# Designing a three-helix binder against a sigma-70 surface

## The target and its site

Our target is a protein labelled RNA polymerase subunit sigma-70, from Actinomycetes; the sequence may be only one domain of it. Sigma-70 factors help bacterial RNA polymerase recognize promoters.

Target sequence: MAQVKRRPSAPRATLIGDVVGSRTFADRRALHRRVTAALASVAENAVDAPAFTVGDEFQGAYPTVGLAIDATLTLRLTLAPHVDVRFGLGWGAVTALDEESGIQDGPGWWAARAAIEWTAATQQQPGMTHVRTAFRNDTGAGADPRAVNAALMCRDHLLGSLDERSLRILAGMRAGRTKKELAMEEGISASAVSQRAGRSGLDLLLAVATELREL

The binder is a minibinder of 94 residues, folded as three helices.

Starting design: SEFKKFKKELKKLEEEYKKVAKKAKNFKSPEDIFEAIDQLKEIKKKLYRLIIKIKANKDLTEKEKDELEDSAENLLRAIYKQHQKFSELLEKMQ

Predicted complex (target, then binder):
Amino acid sequence: MAQVKRRPSAPRATLIGDVVGSRTFADRRALHRRVTAALASVAENAVDAPAFTVGDEFQGAYPTVGLAIDATLTLRLTLAPHVDVRFGLGWGAVTALDEESGIQDGPGWWAARAAIEWTAATQQQPGMTHVRTAFRNDTGAGADPRAVNAALMCRDHLLGSLDERSLRILAGMRAGRTKKELAMEEGISASAVSQRAGRSGLDLLLAVATELREL
Amino acid sequence: SEFKKFKKELKKLEEEYKKVAKKAKNFKSPEDIFEAIDQLKEIKKKLYRLIIKIKANKDLTEKEKDELEDSAENLLRAIYKQHQKFSELLEKMQ
Repeated sequence: MAQVKRRPSAPRATLIGDVVGSRTFADRRALHRRVTAALASVAENAVDAPAFTVGDEFQGAYPTVGLAIDATLTLRLTLAPHVDVRFGLGWGAVTALDEESGIQDGPGWWAARAAIEWTAATQQQPGMTHVRTAFRNDTGAGADPRAVNAALMCRDHLLGSLDERSLRILAGMRAGRTKKELAMEEGISASAVSQRAGRSGLDLLLAVATELREL
Repeated sequence: SEFKKFKKELKKLEEEYKKVAKKAKNFKSPEDIFEAIDQLKEIKKKLYRLIIKIKANKDLTEKEKDELEDSAENLLRAIYKQHQKFSELLEKMQ
């Protein structure tokens, strides 16, 4: 019996993510709880709120590529340093495959799947070990995958090069906290926070995030 | 033929799935369940790659694509339902 053809959606930014090295975690239940909490923090702007699908893999969909990219940054900063996550992003139509189970299909998901597989393979290469995010767009319209991936590779390298204090400061700056507040928390001067923001590229990463969010 | 090749690959994934599904009879620890879930994740990834190849294939007829896609979708639904069952078992072991 021939299957009834499903109508594709307007294009959406698809996000697939998983935990790097999840099988090595001593407490897999605690891992799951941490990721669940982080996914909740990026649900507000989603068309489909990110959620676990099978195992440590999770999926969500956003109205724009910029919002999906911004969600990857929030997830990485929220989960660092304890949980390391990687992503594949796509742009394309989405169709409901099975409404009861929530399974989806379509060019958006095919692109995201190809992207996360590229990410996982690439992070194993010398000189590319900080790569965590890739983007595929096979539609011929919208954001150029080459330009987006160039930005993401550089962003991910800068993020992966930060020490834990710099990651905390970056997360706080993104949340709108003042350098004075962050200095008090870190036990260093406000001047030291400002110097670190410049020297470690935290100000640059915030500027990059602002530009990428608008894609 | 491309149809016969894809059908063989799909059947191989169905057999992998069946082996994982049978593990529920012998679960003794949360680690056994996590291992089974990890195996379901790998089967899902392989199945999605196969679906992409089927959809992109230019030598398959529309009828052949429909048949292969229907079988693949049924297996995907089975994987999701089985994962839900394994997840519920993990909660009960708390």

Every structure and every binding outcome here is computed by a model, not measured at the bench, so none of it should be taken as experimental evidence.

Let's look at the site before we touch anything. At one end, the target offers a positive patch: R23, R28 and R29. In the middle lies a strand region with T53, V54, E57 and Q59, next to the acidic D18 and D56. Further along come L97, D98 and I103, and beside them a helix carrying W110, R113 and E117. The binder reads this surface with helix 2 and helix 3. In the starting model, the binder's D38 pairs with the arginines, its K41 and K44 face the acids, and its Y80 and H83 lie over T53 and V54.

Each step changes the working design, meaning the best one so far. If a substitution improves predicted binding, it is carried forward; otherwise we go back.

## The middle of helix 2, and helix 1

We begin at the center of helix 2 with K44F. Computed binding is essentially unchanged, so the working design keeps K44. That lysine hydrogen-bonds to the target's T53 and Q59, pairs with E57 and lies against V54, though it also sits near the like-charged R113. The phenylalanine gives up the polar contacts and rests on V54 and E57. One plausible reading is that added hydrophobic contact offsets the lost polar ones.

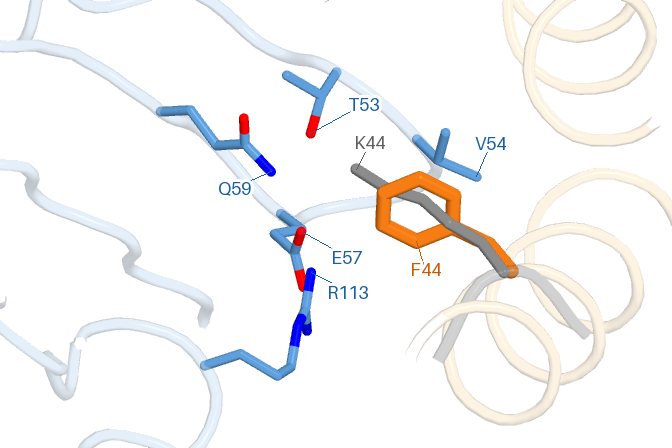
K44F in close-up, with the old side chain gray, the new one orange and target residues T53, V54, E57, Q59 and R113 blue. These views use one predicted model apiece and draw its polar contacts as dashes; the discussion ignores those that don't recur across predictions.

Next comes K22A, on helix 1. The modelled interaction stays level, and K22 remains. Neither the lysine nor the alanine has a lasting contact with the target, which probably explains why so little happens.

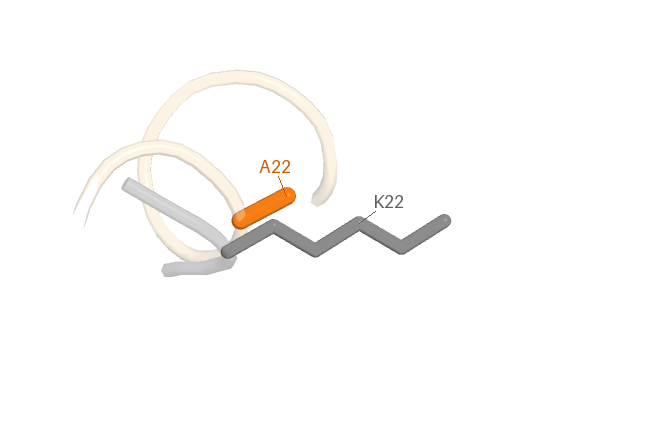
K22A in close-up, with no target residue near enough to be drawn.

## Helix 3 over the L97 to I103 strands

Now we move to helix 3 and try R77V. This is a better predicted binder, and it becomes the working design. The arginine paired with the target's D98 and touched I103, but it also sat close to R6, another positive charge. Valine loses the salt bridge and lies against L97, D98 and I103. The likely benefit is a small hydrophobic side chain beside L97 and I103, without a positive charge facing R6. Elsewhere in the model, the binder's Y48 and I51 now reach W110, while K44 loses its hydrogen bonds to T53 and Q59.

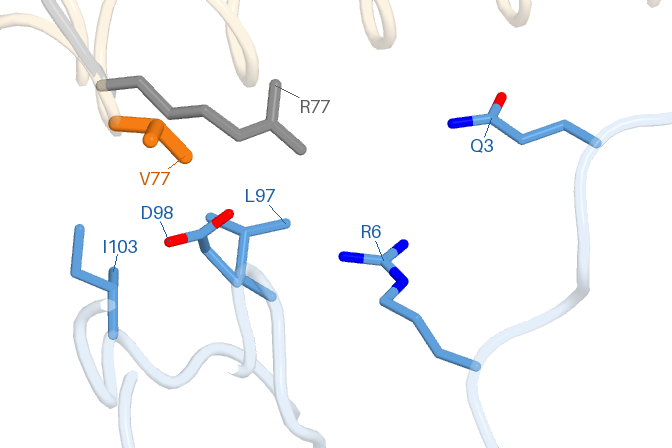
R77V in close-up, with target residues Q3, R6, L97, D98 and I103.

On the same helix, Q84H is the next substitution. It brings a predicted loss, and Q84 stays. The glutamine only grazes the target's S101, and the histidine has no stable contact at all. That is too small a change to account for the result, so the contacts leave this one unexplained.

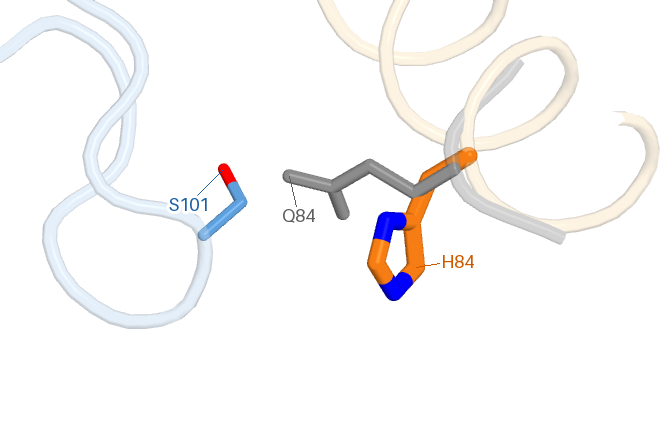
Q84H in close-up, with target residue S101.

## The arginine patch

Back on helix 2, two substitutions arrive together: F34K and D38I. Computed binding drops sharply, and both are dropped. In the working design, F34 lies against the target's R28, R29 and H32, while D38 forms salt bridges with R23 and R28. The model doesn't settle on a reliable placement for the variant, so its new contacts can't be read. Charge offers a reasonable inference: the pair adds a positive side chain near arginines and removes a negative one. We can't divide the loss between the two.

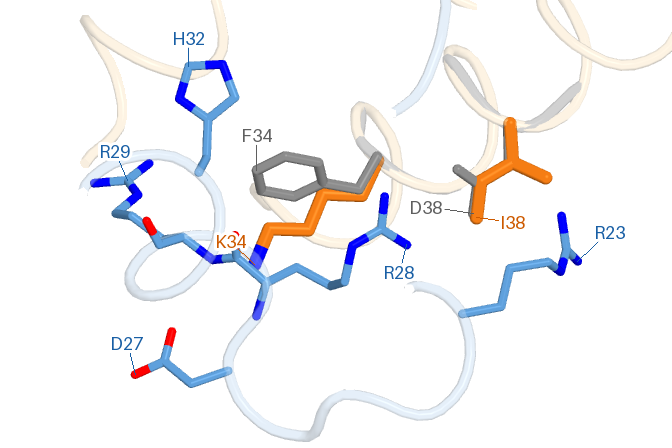
F34K and D38I in close-up, the variant laid onto the earlier design's pose, with target residues R23, D27, R28, R29 and H32.

## Helix 3 over T53 and V54

Position 83 comes next, with H83Y. The predicted binding is reduced, so histidine stays. Its side chain hydrogen-bonds to the backbone of the target's T53 and also touches T53 and V54. Tyrosine keeps the touching but not the hydrogen bond, and the binder's P30, I37 and I79 each lose a contact elsewhere. The lost hydrogen bond may be part of the cost, as may the bulkier ring.

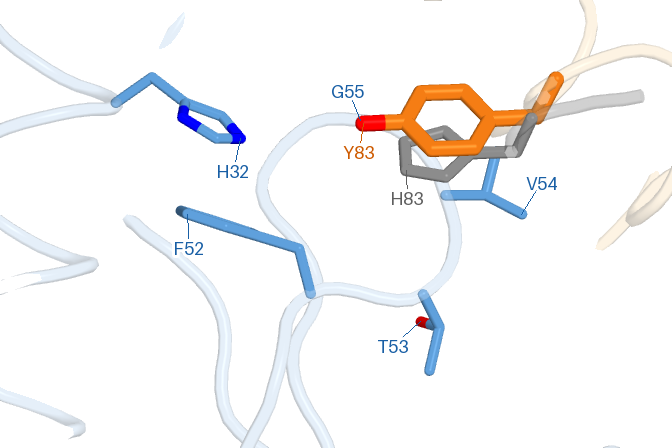
H83Y in close-up, with target residues H32, F52, T53, V54 and G55.

## Positions 34, 38 and 41 on helix 2

Another pair follows: F34Q with K41Y. Together they make a poorer predicted binder, and the working design stands. Q34 still touches R28 but no longer reaches R29 or H32. At 41, the lysine's salt bridges with the target's D18 and D56 give way to a single hydrogen bond to D18, with the tyrosine lying over V54, G55 and E57. Losing a positive charge among acids could well hurt, but this pair alone can't tell us which substitution matters.

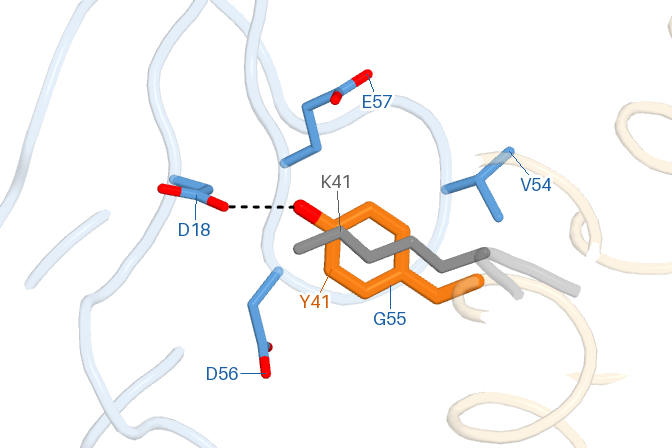
K41Y in close-up, with target residues D18, V54, G55, D56 and E57.

Then a very conservative change, D38E. How much can one extra carbon matter? Here, a great deal: the modelled interaction becomes far weaker, and D38 is retained. The aspartate pairs with both R23 and R28 on the target, whereas the longer glutamate keeps only R23. Since the charge is the same, side-chain length is the likely culprit. The binder's K41 also loses its salt bridge with D18.

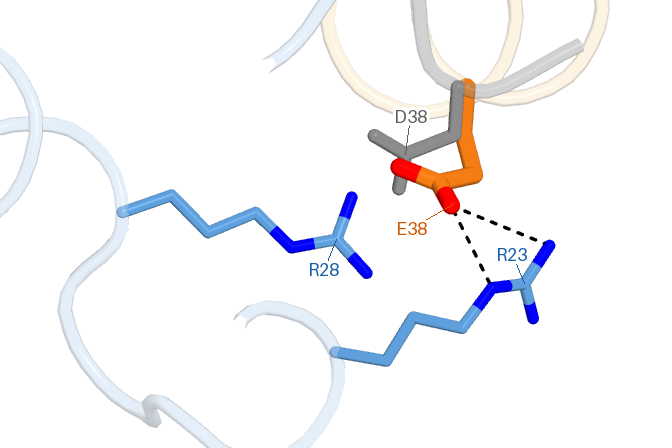
D38E in close-up, with target residues R23 and R28.

## The outer face of helix 3

K81N takes us toward the edge of helix 3. Computed binding goes down, and the lysine stays. K81 pairs with D98 and E100 on the target and rests against S101; the asparagine merely brushes S101. Swapping a positive side chain for a shorter, neutral one beside two acids is a sensible explanation for the loss.

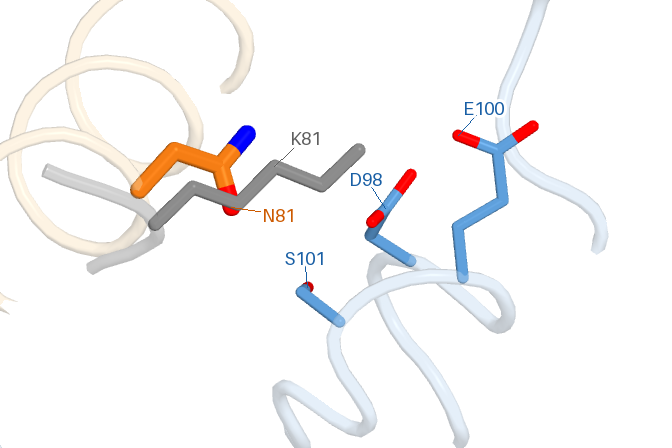
K81N in close-up, with target residues D98, E100 and S101.

## Helix 2 beside G55

I37R and L40I come as a pair. Predicted binding holds steady, and neither is kept. R37 adds a side-chain hydrogen bond to the backbone of the target's G55, which I37 only touches, and I40 sits more firmly on V54 than L40 does. The binder's E42 also gains a salt bridge with R23. These look like gains on paper, yet the prediction doesn't move, and the contacts don't say why.

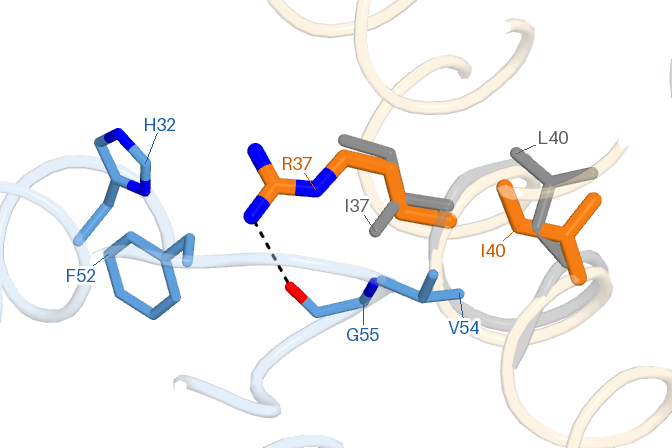
I37R and L40I in close-up, with target residues H32, F52, V54 and G55.

## Helix 3 near W110 and D105

Now E69M, near the start of helix 3. This one gives a predicted gain, and M69 joins the working design. The glutamate has no lasting contact with the target, while the methionine lies against W110. A flexible hydrophobic side chain suits a large aromatic neighbor, which probably helps. The model also shows K44 regaining its hydrogen bonds to T53 and Q59, while I52 loses its contact with W110.

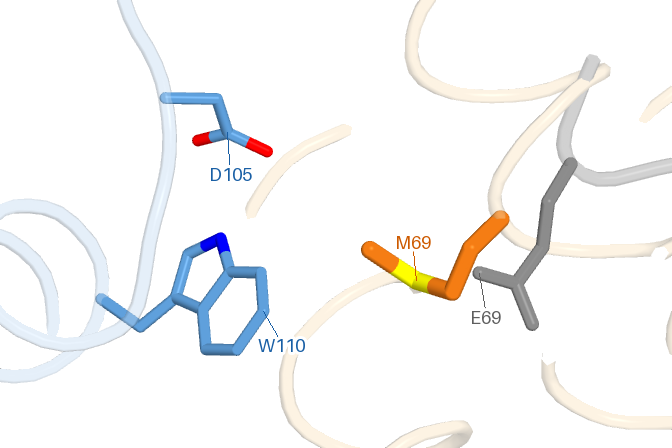
E69M in close-up, with target residues D105 and W110.

One turn along is E73Q. The variant ranks level with its parent, so E73 remains. The glutamate pairs with the target's R6 and touches L97, but it also sits near D105, a like charge. Glutamine loses the salt bridge, keeps L97 and hydrogen-bonds to D105. A fair guess is that losing the attraction and losing the repulsion roughly cancel.

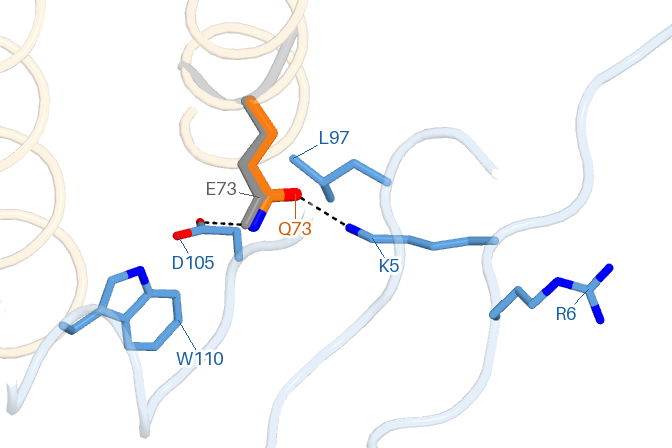
E73Q in close-up, with target residues K5, R6, L97, D105 and W110.

## Positions 48 and 83 together

Here we have Y48G on helix 2 and, once more, position 83, this time as H83N. The pair is a better predicted binder and is carried forward. Y48 touches W110 and R113 on the target; glycine leaves only a faint contact with R113. N83, by contrast, keeps the side-chain hydrogen bonds to the backbone of T53 and G55 and still lies on V54. Asparagine is smaller than histidine but still polar, which may be why those bonds survive. How the gain splits between the two positions remains open.

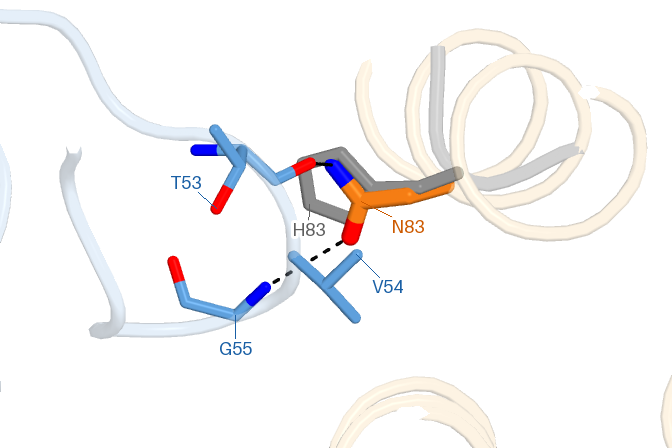
H83N in close-up, with target residues T53, V54 and G55.

## The start of helix 2

At P30Y, we return to the arginine patch. There is no real change in computed binding, and the proline stays. P30 hardly meets the target's R29, while the tyrosine both touches it and hydrogen-bonds to it. Against that, the binder's K41 loses contact with D18 and L90 loses contact with R29, so the new contacts may simply replace old ones.

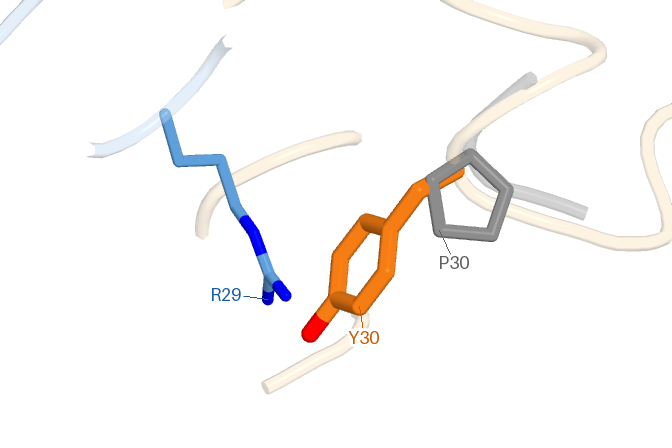
P30Y in close-up, with target residue R29.

## Positions 38 and 76

D38E now reappears, paired with L76A on helix 3. Predicted binding falls steeply, and the working design is left as it was. As before, E38 keeps R23 but loses R28, and it now lies near the like-charged D56. A76 no longer reaches D105, which L76 touches. The glutamate alone was already very costly in an earlier working design, so it probably accounts for much of this loss; the share due to L76A is unknown.

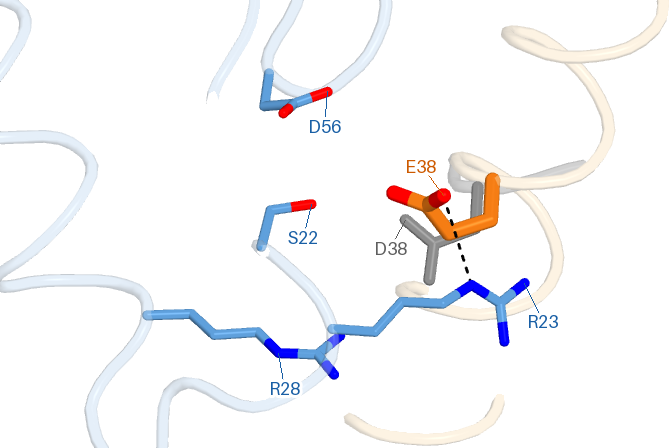
D38E in close-up, with target residues S22, R23, R28 and D56.

## Positions 34 and 41 again

F34Q returns, now with K41S. Together they bring a predicted gain, and both enter the working design. Q34 keeps R28 and loses R29. S41 gives up the lysine's salt bridges with D18 and D56 and rests against V54. Nearby, though, the binder's K45 now pairs with D18, E42 pairs with R23, and the backbone of D38 hydrogen-bonds to R23. A small side chain at 41 may leave room for these neighbors, but the pair can't show which substitution helps.

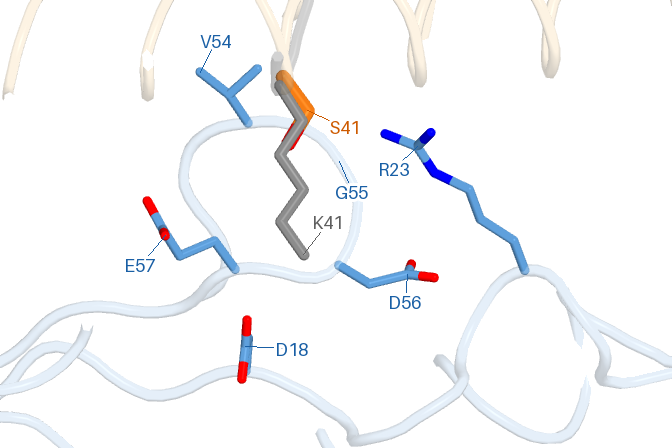
K41S in close-up, with target residues D18, R23, V54, G55, D56 and E57.

## The whole interface

That was the last step, and the working design is now the overall best. It carries F34Q, K41S, Y48G, E69M, R77V and H83N, and its predicted binding is far better than that of the starting design.

Final design: SEFKKFKKELKKLEEEYKKVAKKAKNFKSPEDIQEAIDQLSEIKKKLGRLIIKIKANKDLTEKEKDELMDSAENLLVAIYKQNQKFSELLEKMQ

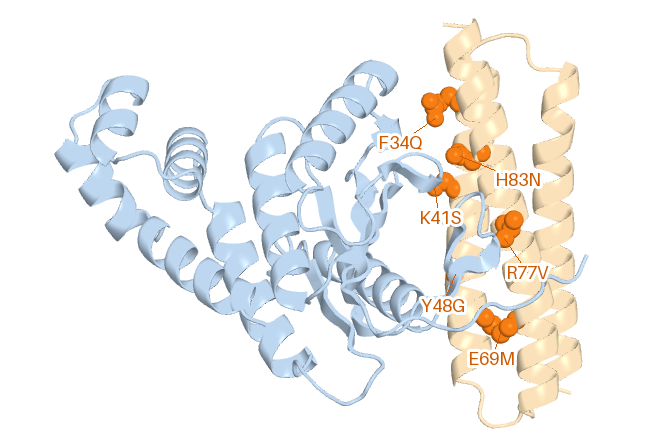
The whole final complex, with the target pale blue, the binder pale orange and the side chains that differ from the start shown as orange spheres.

## What this target wants from a binder

The predictions favor a negative side chain of the right length against the arginine patch. D38 is the clearest case: glutamate there is far worse both times it appears, once alone and once with L76A. In the final model, E42 adds a second acid facing R23.

Facing the target's own acids, the binder wants positive charge, but its position matters. K81 beside D98 is worth keeping, since asparagine is predicted to be worse. Position 41 needn't be a lysine: serine appears in a winning pair, where K45 meets D18, while tyrosine appears in a losing one. K44 makes many contacts, yet phenylalanine ranked level with it in the starting design, so its contacts alone don't prove it essential.

Over T53 and G55, position 83 favors a compact polar side chain that can hydrogen-bond to the target's backbone. Histidine and asparagine both do so in the models; tyrosine doesn't, and is predicted to be worse. Asparagine's own benefit is still tied to Y48G.

Hydrophobic side chains suit the rest of helix 3: V77 against L97 and I103, and M69 against W110. Both gains come from single substitutions.

What should be avoided? Lengthening D38, removing the charge at K81 and placing tyrosine at 83 are the best-supported warnings. Q84H also looks unfavorable, for reasons the contacts don't reveal. Finally, an extra contact isn't automatically a gain: P30Y and the I37R and L40I pair all add contacts, and predicted binding stays where it was.